Designing a small helical binder for a Desulfomicrobium HPt domain

How can a small protein cover a greasy surface that has charged groups along its rim? The site considered here, on an HPt domain-containing protein from Desulfomicrobium, is a largely helical face with nonpolar side chains, glycines and small polar residues, bordered by acids. Burying nonpolar surface is favorable, but any polar group buried with it needs a partner to replace the water it loses.

The target sequence is: MILRDGISPKKEYDVENSLERRVLDHLCRVYGLGLEEVRELYAIGRDTVGGTLGSLEEAQAREDWAGMADAAHMLKGTLFNMGLQELGEAARNLEMAAKEARTAEARRLHAELGLQLKEFRVPAAGA

The starting design, a 64-residue minibinder, is: MTPAQKALRTFAELYIKNVEKNGYDRPDKAETEKKLETLLKAAEKLGDEELAEKIREALEEVRA

Folding the sequences together gives this model.
């Protein structure tokens, strides 16, 4: 028996790599470069996203809402530059919530972004 | 400024700010240096000398 909600077979074919492929395609188009060259730029963008997510976590833990707004601003710019339009807009919403002291909303938006960007987190030490 | 130059400038400036915020605490100084060298080569290829100089300054900070 197959559940309708669990039968999104079209999603099974690409789910795990969809963000990476979207970013690589975007970078190739923007820079007019081949895939090997843009993979280096992708690694840089990925590192920036991961570091900025860490900064968001630190700012939230300290209740440093100005710091959270700054980190969200950096995340917004990086995500837009990587061609991830919807995620960049989410980071903008987080930036604004933090700036406007809408702290419950900022916490929810941070959690949602973290889930959507989890493939960009620095891998846990495998050991 | 071309779209590629504008995109690279944003990319590099955000990466450099991220590196500066975390300082020496990044787990791999050599990897950071390599990434800055990649950005420098791209800036030079695109003819953005102002960005290239900013990246060179960041490299000096990492190497110090």
């Amino acid at each position: 028996m197959i559940l309708r909600d669990g039968i999104s077979p079209k999603k099974e074919y690409d789910v795990e790599n969809s963000l990476e492929r979207r970013v690589l395609d975007h970078l190739c188009r923007v820079y007019g470069l081949g895939l090997e060259e843009v993979r280096e730029l992708y690694a840089i963008g990925r590192d920036t996203v991961g570091g900025t997510l860490g900064s968001l976590e630190e700012a939230q833990a300290r209740e440093d809402w100005a710091g959270m707004a700054d980190a969200a601003h950096m995340l917004k710019g990086t995500l837009f530059n990587m061609g991830l339009q919807e995620l960049g807009e989410a980071a903008r919403n987080l930036e604004m919530a933090a700036k406007e002291a809408r702290t419950a909303e900022a916490r929810r938006l941070h959690a949602e972004l973290g889930l959507q960007l989890k493939e960009f987190r620095v891998p846990a030490a495998g050991a | 400024m071309t779209p590629a130059q504008k995109a690279l400038r944003t990319f590099a400036e955000l990466y450099i700010k991220n590196v500066e915020k975390n300082g020496y605490d990044r787990p791999d100084k050599a990897e950071t240096e390599k990434k800055l060298e990649t950005l420098l080569k791209a800036a030079e290829k695109l003819g953005d000398e102002e960005l290239a100089e900013k990246i060179r300054e960041a490299l000096e900070e990492v190497r110090a």

All structures here are computed, and each outcome reflects a prediction of interface quality rather than a measurement.

At the start, the binder's first helix lays F11 against the target's L41, I44, G45, N81 and M82. The binder's A4, A7, L8 and L46 gather around target Y31, while K35 and K45, on its second helix, form salt bridges with target D47 and E37. Changes always refer to the binder. Each variant is compared with the parent sequence, the best design so far, and its changes are kept only if it improves on that parent.

T10L/F11G/L14N is less likely to bind, by the model. In the parent, T10 touches target N81, F11 fills the middle of the site, and L14 lies over target G77 and T78. The variant has no reliable placement. Removing the ring and making position 14 polar plausibly strips away nonpolar contact, though the three changes cannot be separated.

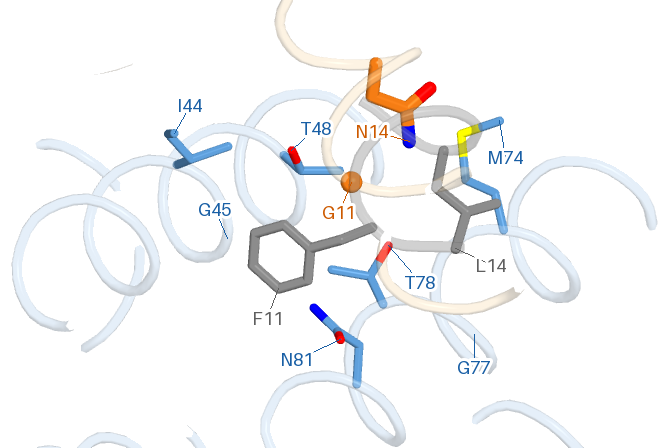
F11G and L14N near target I44, G45, G77, T78 and N81, with old side chains gray, new ones orange and target residues blue. In every panel, a dashed line is a polar contact in that particular model; the text follows the consensus of the predictions, so the two can differ.

With R26Q/L46E, predicted affinity decreases sharply, and no dependable complex emerges. Binder R26 sits in a loop with no consistent target contact, whereas L46 rests against target Y31. A carboxylate in place of that leucine is the likelier culprit, since it is costly to remove from water.

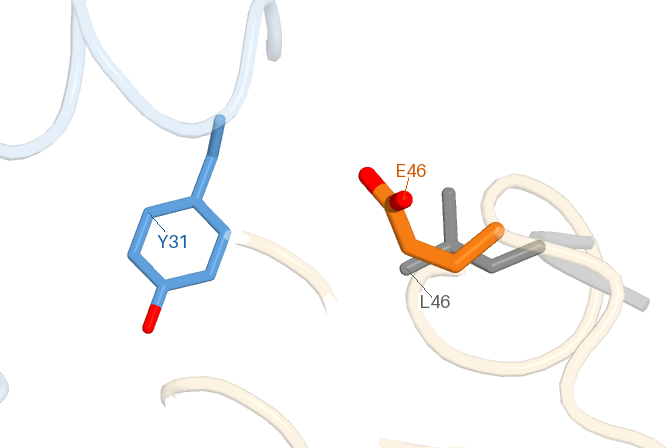
L46E beside target Y31.

A4R/F11N/R26Y ranks far lower and also lacks a trustworthy pose. A long, charged arginine replaces the alanine against target Y31, a small amide replaces the central ring, and the loop changes away from the interface. Either of the first two could spoil the nonpolar fit.

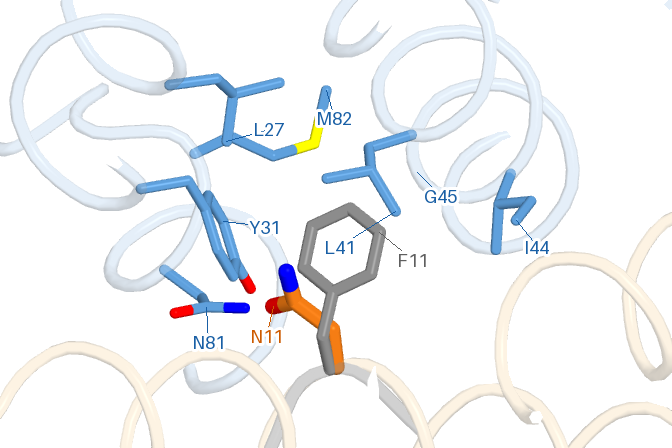
F11N, with the variant laid onto the parent's pose, among target L27, Y31, L41, I44, G45, N81 and M82.

A7I/K17E/K35Y is expected to be a weaker binder. Binder A7 normally touches target Y31 and makes a backbone hydrogen bond with N81, K17 leans on target M74, and K35 lies along target I44 while pairing with D47. With no reliable pose for the variant, crowding at position 7 and the loss of positive charge are both possible causes.

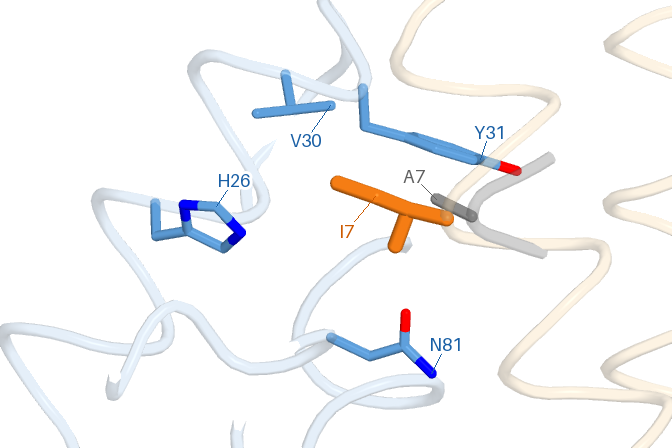
A7I near target H26, V30, Y31 and N81.

A7V/L14P/K35E is expected to reduce affinity greatly, and the model cannot settle on a complex. Valine adds branching beside target Y31, proline removes a backbone hydrogen bond donor from the helix over target G77 and T78, and glutamate puts a negative charge where lysine paired with target D47. Any of these could hurt.

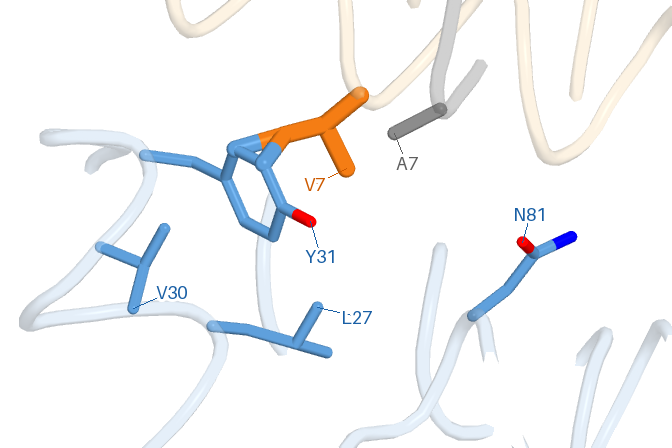
A7V near target L27, V30, Y31 and N81.

L8V/F11Y is much less likely to bind, by the model, and its position on the target is uncertain. Valine shortens the leucine that touches target Y31, while tyrosine adds a hydroxyl to the ring beside target L41 and M82. That hydroxyl may find neither room nor a partner, but L8V could be equally responsible.

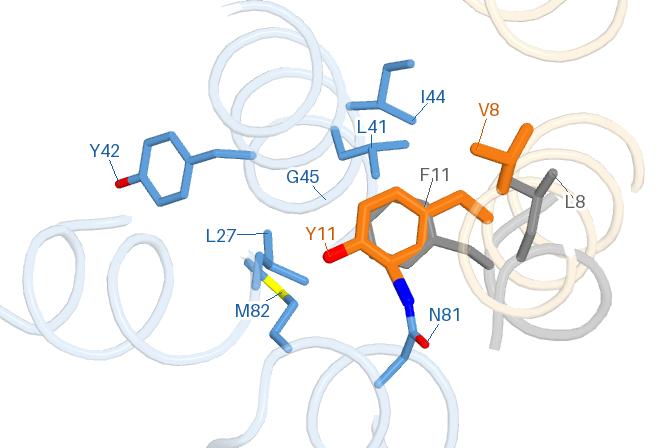
F11Y and L8V, with target L27, L41, Y42, I44, G45, N81 and M82.

For L14I/L39I, predicted affinity decreases. Both isoleucines keep the leucines' contacts, position 14 with target G77 and T78 and position 39 with target I44. However, binder A7 loses its backbone hydrogen bond with target N81. The first helix may sit a little differently, though the contacts offer no firm explanation.

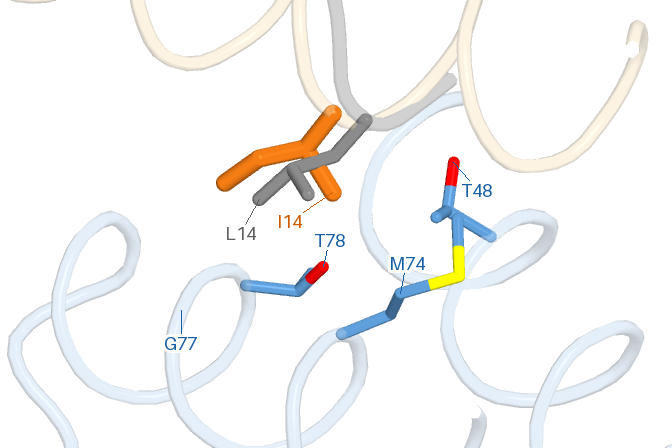
L14I near target T48, M74, G77 and T78.

T38L alone is expected to be a far weaker binder. The threonine, on the second helix, fits against target E40 and I44, and with leucine the model finds no convincing arrangement. This single change suggests that the space is sensitive to shape, and that leucine, which branches farther from the backbone, fits it poorly.

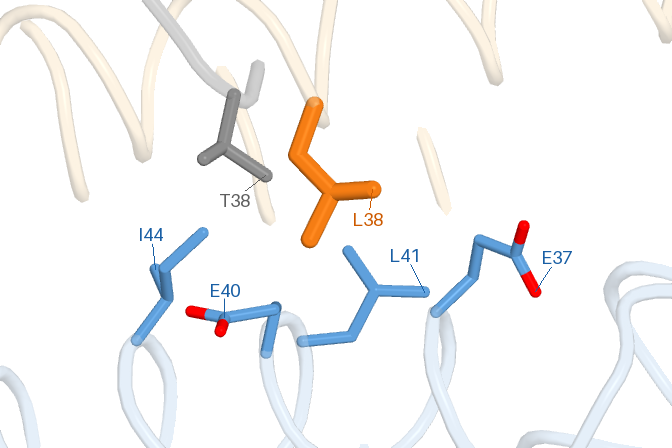
T38L near target E37, E40, L41 and I44.

A4G/A7P ranks lower, with no reliable pose. Both alanines touch target Y31 in the parent. Glycine is flexible and proline interrupts helical hydrogen bonding, so the pair probably unsettles the beginning of the first helix.

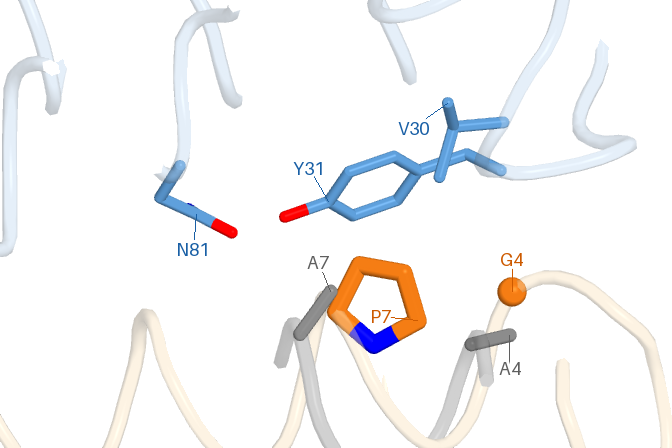
A7P and A4G near target V30, Y31 and N81.

L14T/L46V leaves predicted affinity about the same, so the starting design remains the parent. The binder shifts: T14 meets target T48 instead of G77 and T78, while V46 still touches target Y31. Binder F11 now reaches target T78 and binder K34 reaches E40, but the backbone hydrogen bonds of A7 and L8 disappear, as does the contact between T38 and target I44. The gains and losses appear to cancel.

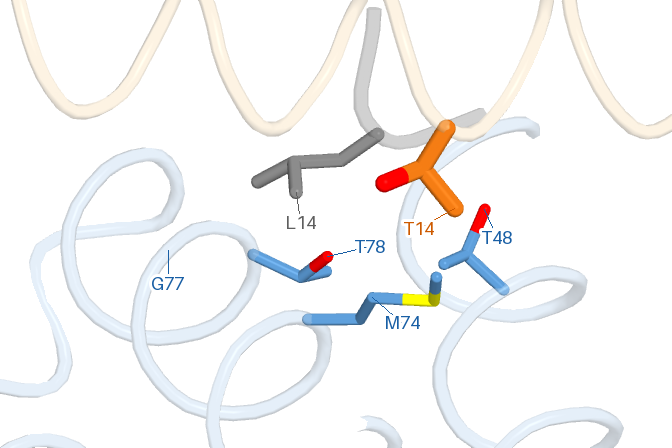
L14T near target T48, M74, G77 and T78.

K21R is expected to enhance affinity and becomes the parent sequence. The lysine on the first helix only grazes target S55, whereas arginine lies against it and forms a hydrogen bond. Its longer reach and additional donors probably explain the gain, which comes despite the nearby positive charge of target R62.

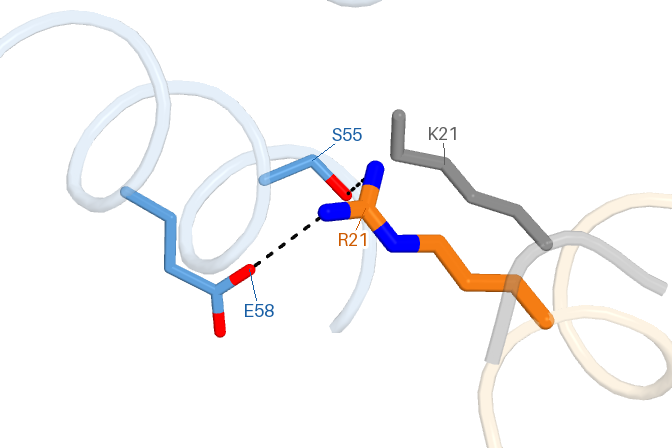
K21R near target S55 and E58.

A7S/T10A/Y15W ranks far below this new parent, and its pose is unreliable. Serine adds a hydroxyl where A7 touches target Y31 and makes backbone hydrogen bonds with Y31 and N81. Alanine trims T10, which only brushes target G77 and N81, and tryptophan enlarges the ring resting on target I44. Buried polarity or excess bulk could account for the result.

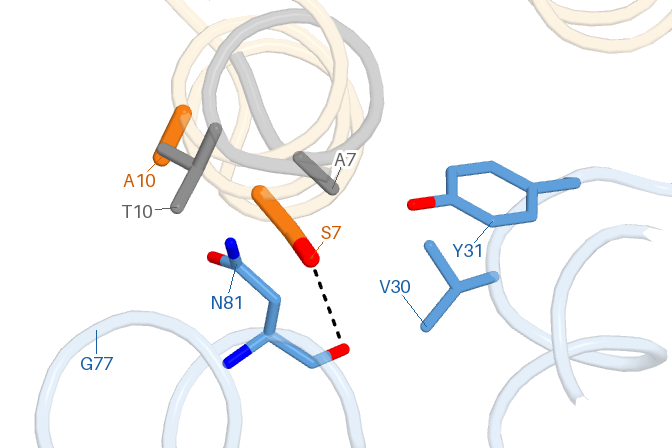
A7S and T10A near target V30, Y31, G77 and N81.

K35H/K41R is more likely to bind, by the model, and both changes are carried forward. Histidine exchanges the salt bridge with target D47 for a hydrogen bond and lies against target A43 and I44. Arginine forms a salt bridge with target E40, where K41 had no lasting contact. Together they seem to outweigh the loss of binder K17's contact with target M74 and the approach of binder E31 to the similarly charged D47.

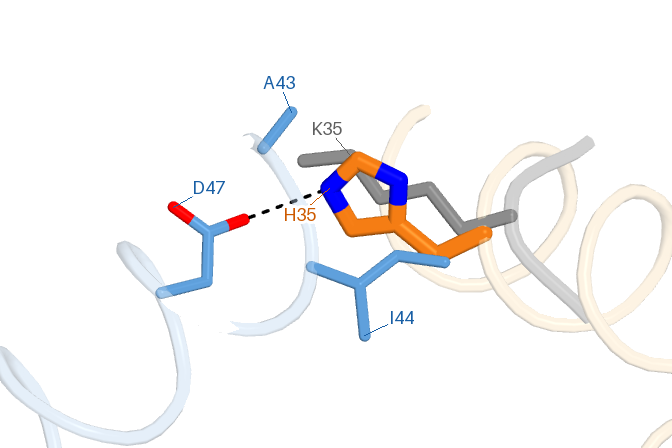
K35H near target A43, I44 and D47.

N18S ranks level with the parent and is not kept. Asparagine rests on target T48, while the smaller serine only skims T48, G51, T52 and M74. Elsewhere, binder K17 regains target M74, R21 bonds to the backbone of target G67, and N22 bonds to target S55. These additions may simply offset the looser fit at position 18.

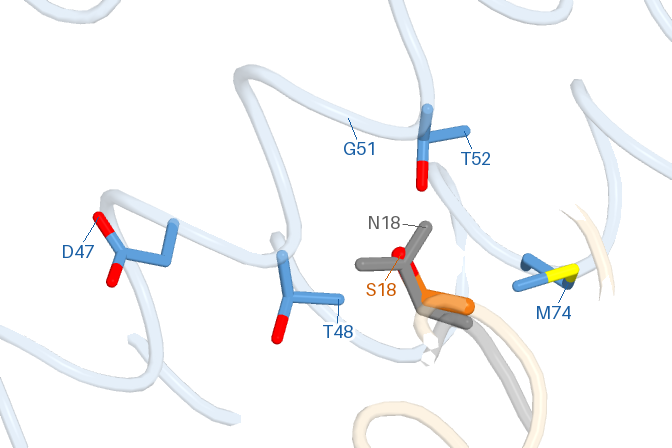
N18S near target D47, T48, G51, T52 and M74.

With T38I, predicted affinity decreases. Isoleucine touches target E40 and I44 just as threonine does, but binder H35 loses contact with target A43. The larger side chain may nudge the second helix in this parent, although that remains an inference.

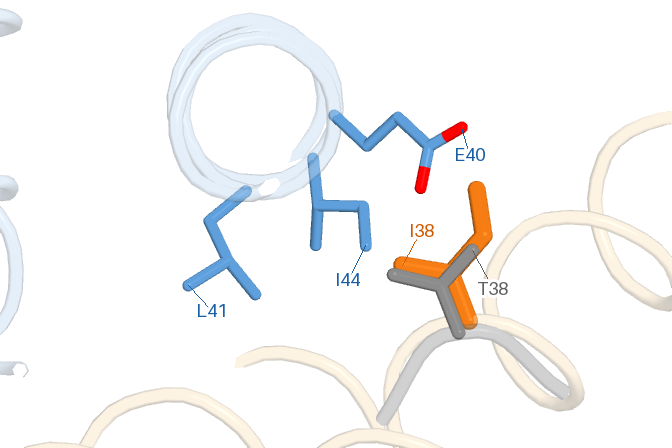
T38I near target E40, L41 and I44.

N18S/A42V is expected to be a stronger binder and becomes the parent. Serine again makes only glancing contacts around target T48. Valine, on the second helix, reaches target L33, which alanine did not steadily touch, while binder K45 loses its contact with that residue. Since N18S alone is neutral on the same parent, the gain probably comes from placing valine against this nonpolar loop residue.

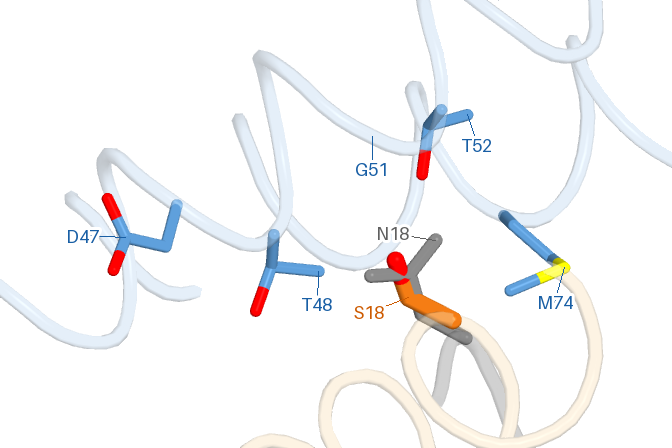
N18S, made together with A42V, near target D47, T48, G51, T52 and M74.

V19K/T38I/E60A ranks higher, and all three changes are kept. K19 forms a salt bridge with target D47, where valine had no stable contact. I38 stays against target E40 and I44, and position 60, on the third helix, remains off the interface. Binder H35 loses target A43 and its hydrogen bond to D47, but binder T10, Y15 and N22 gain contacts with target N81, D47 and the G51 backbone, respectively. The new charge pair is a plausible source of the gain, though no change is isolated. T38I, unfavorable alone on an earlier parent, may merely be tolerated here.

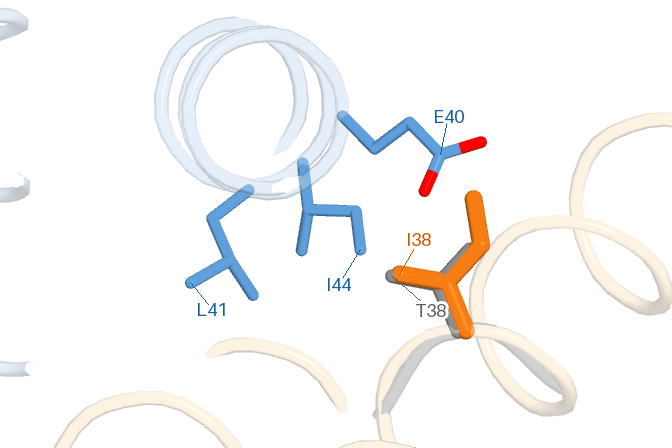
T38I, made together with V19K and E60A, near target E40, L41 and I44.

This variant is the best overall, with a confidently modelled interface and a predicted affinity far above that of the start. It carries N18S/V19K/K21R/K35H/T38I/K41R/A42V/E60A.

Its sequence is: MTPAQKALRTFAELYIKSKERNGYDRPDKAETEKHLEILLRVAEKLGDEELAEKIREALAEVRA

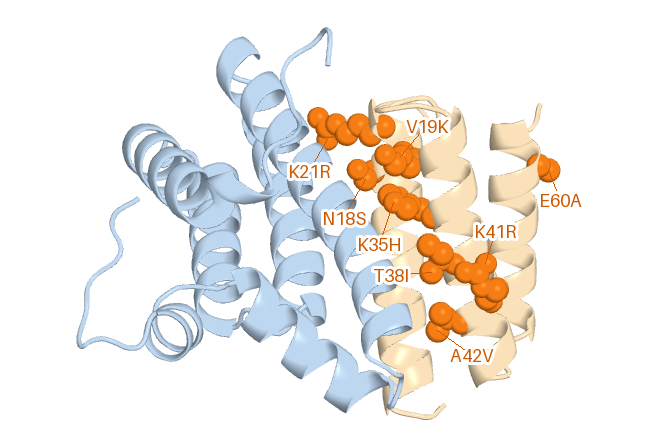
The final complex, with the target pale blue, the binder pale orange and the side chains that differ from the start as orange spheres.

The predictions favor preserving a nonpolar center. Binder F11 covers target L41, I44, G45 and N81, supported by L14 over target M74, G77 and T78, and by Y15 and L39 on target I44. Around target Y31, they favor alanine at binder positions 4 and 7 and aliphatic side chains at 8 and 46. Every variant that alters A7 or F11 ranks lower, although always in company with other changes.

The predicted gains lie around the edge: arginine at binder position 21 for target S55, with a salt bridge to D70 in the final model, and valine at 42 for target L33. The favored design also meets the target's acids with positive charges, pairing K19 with D47, R41 with E40 and K45 with E37, while H35 lies against I44 and D47. The predictions argue against leucine at binder position 38, where isoleucine is acceptable only in some settings. More tentatively, they disfavor proline or glycine in the first helix, charged residues against target Y31, and any replacement of the central phenylalanine.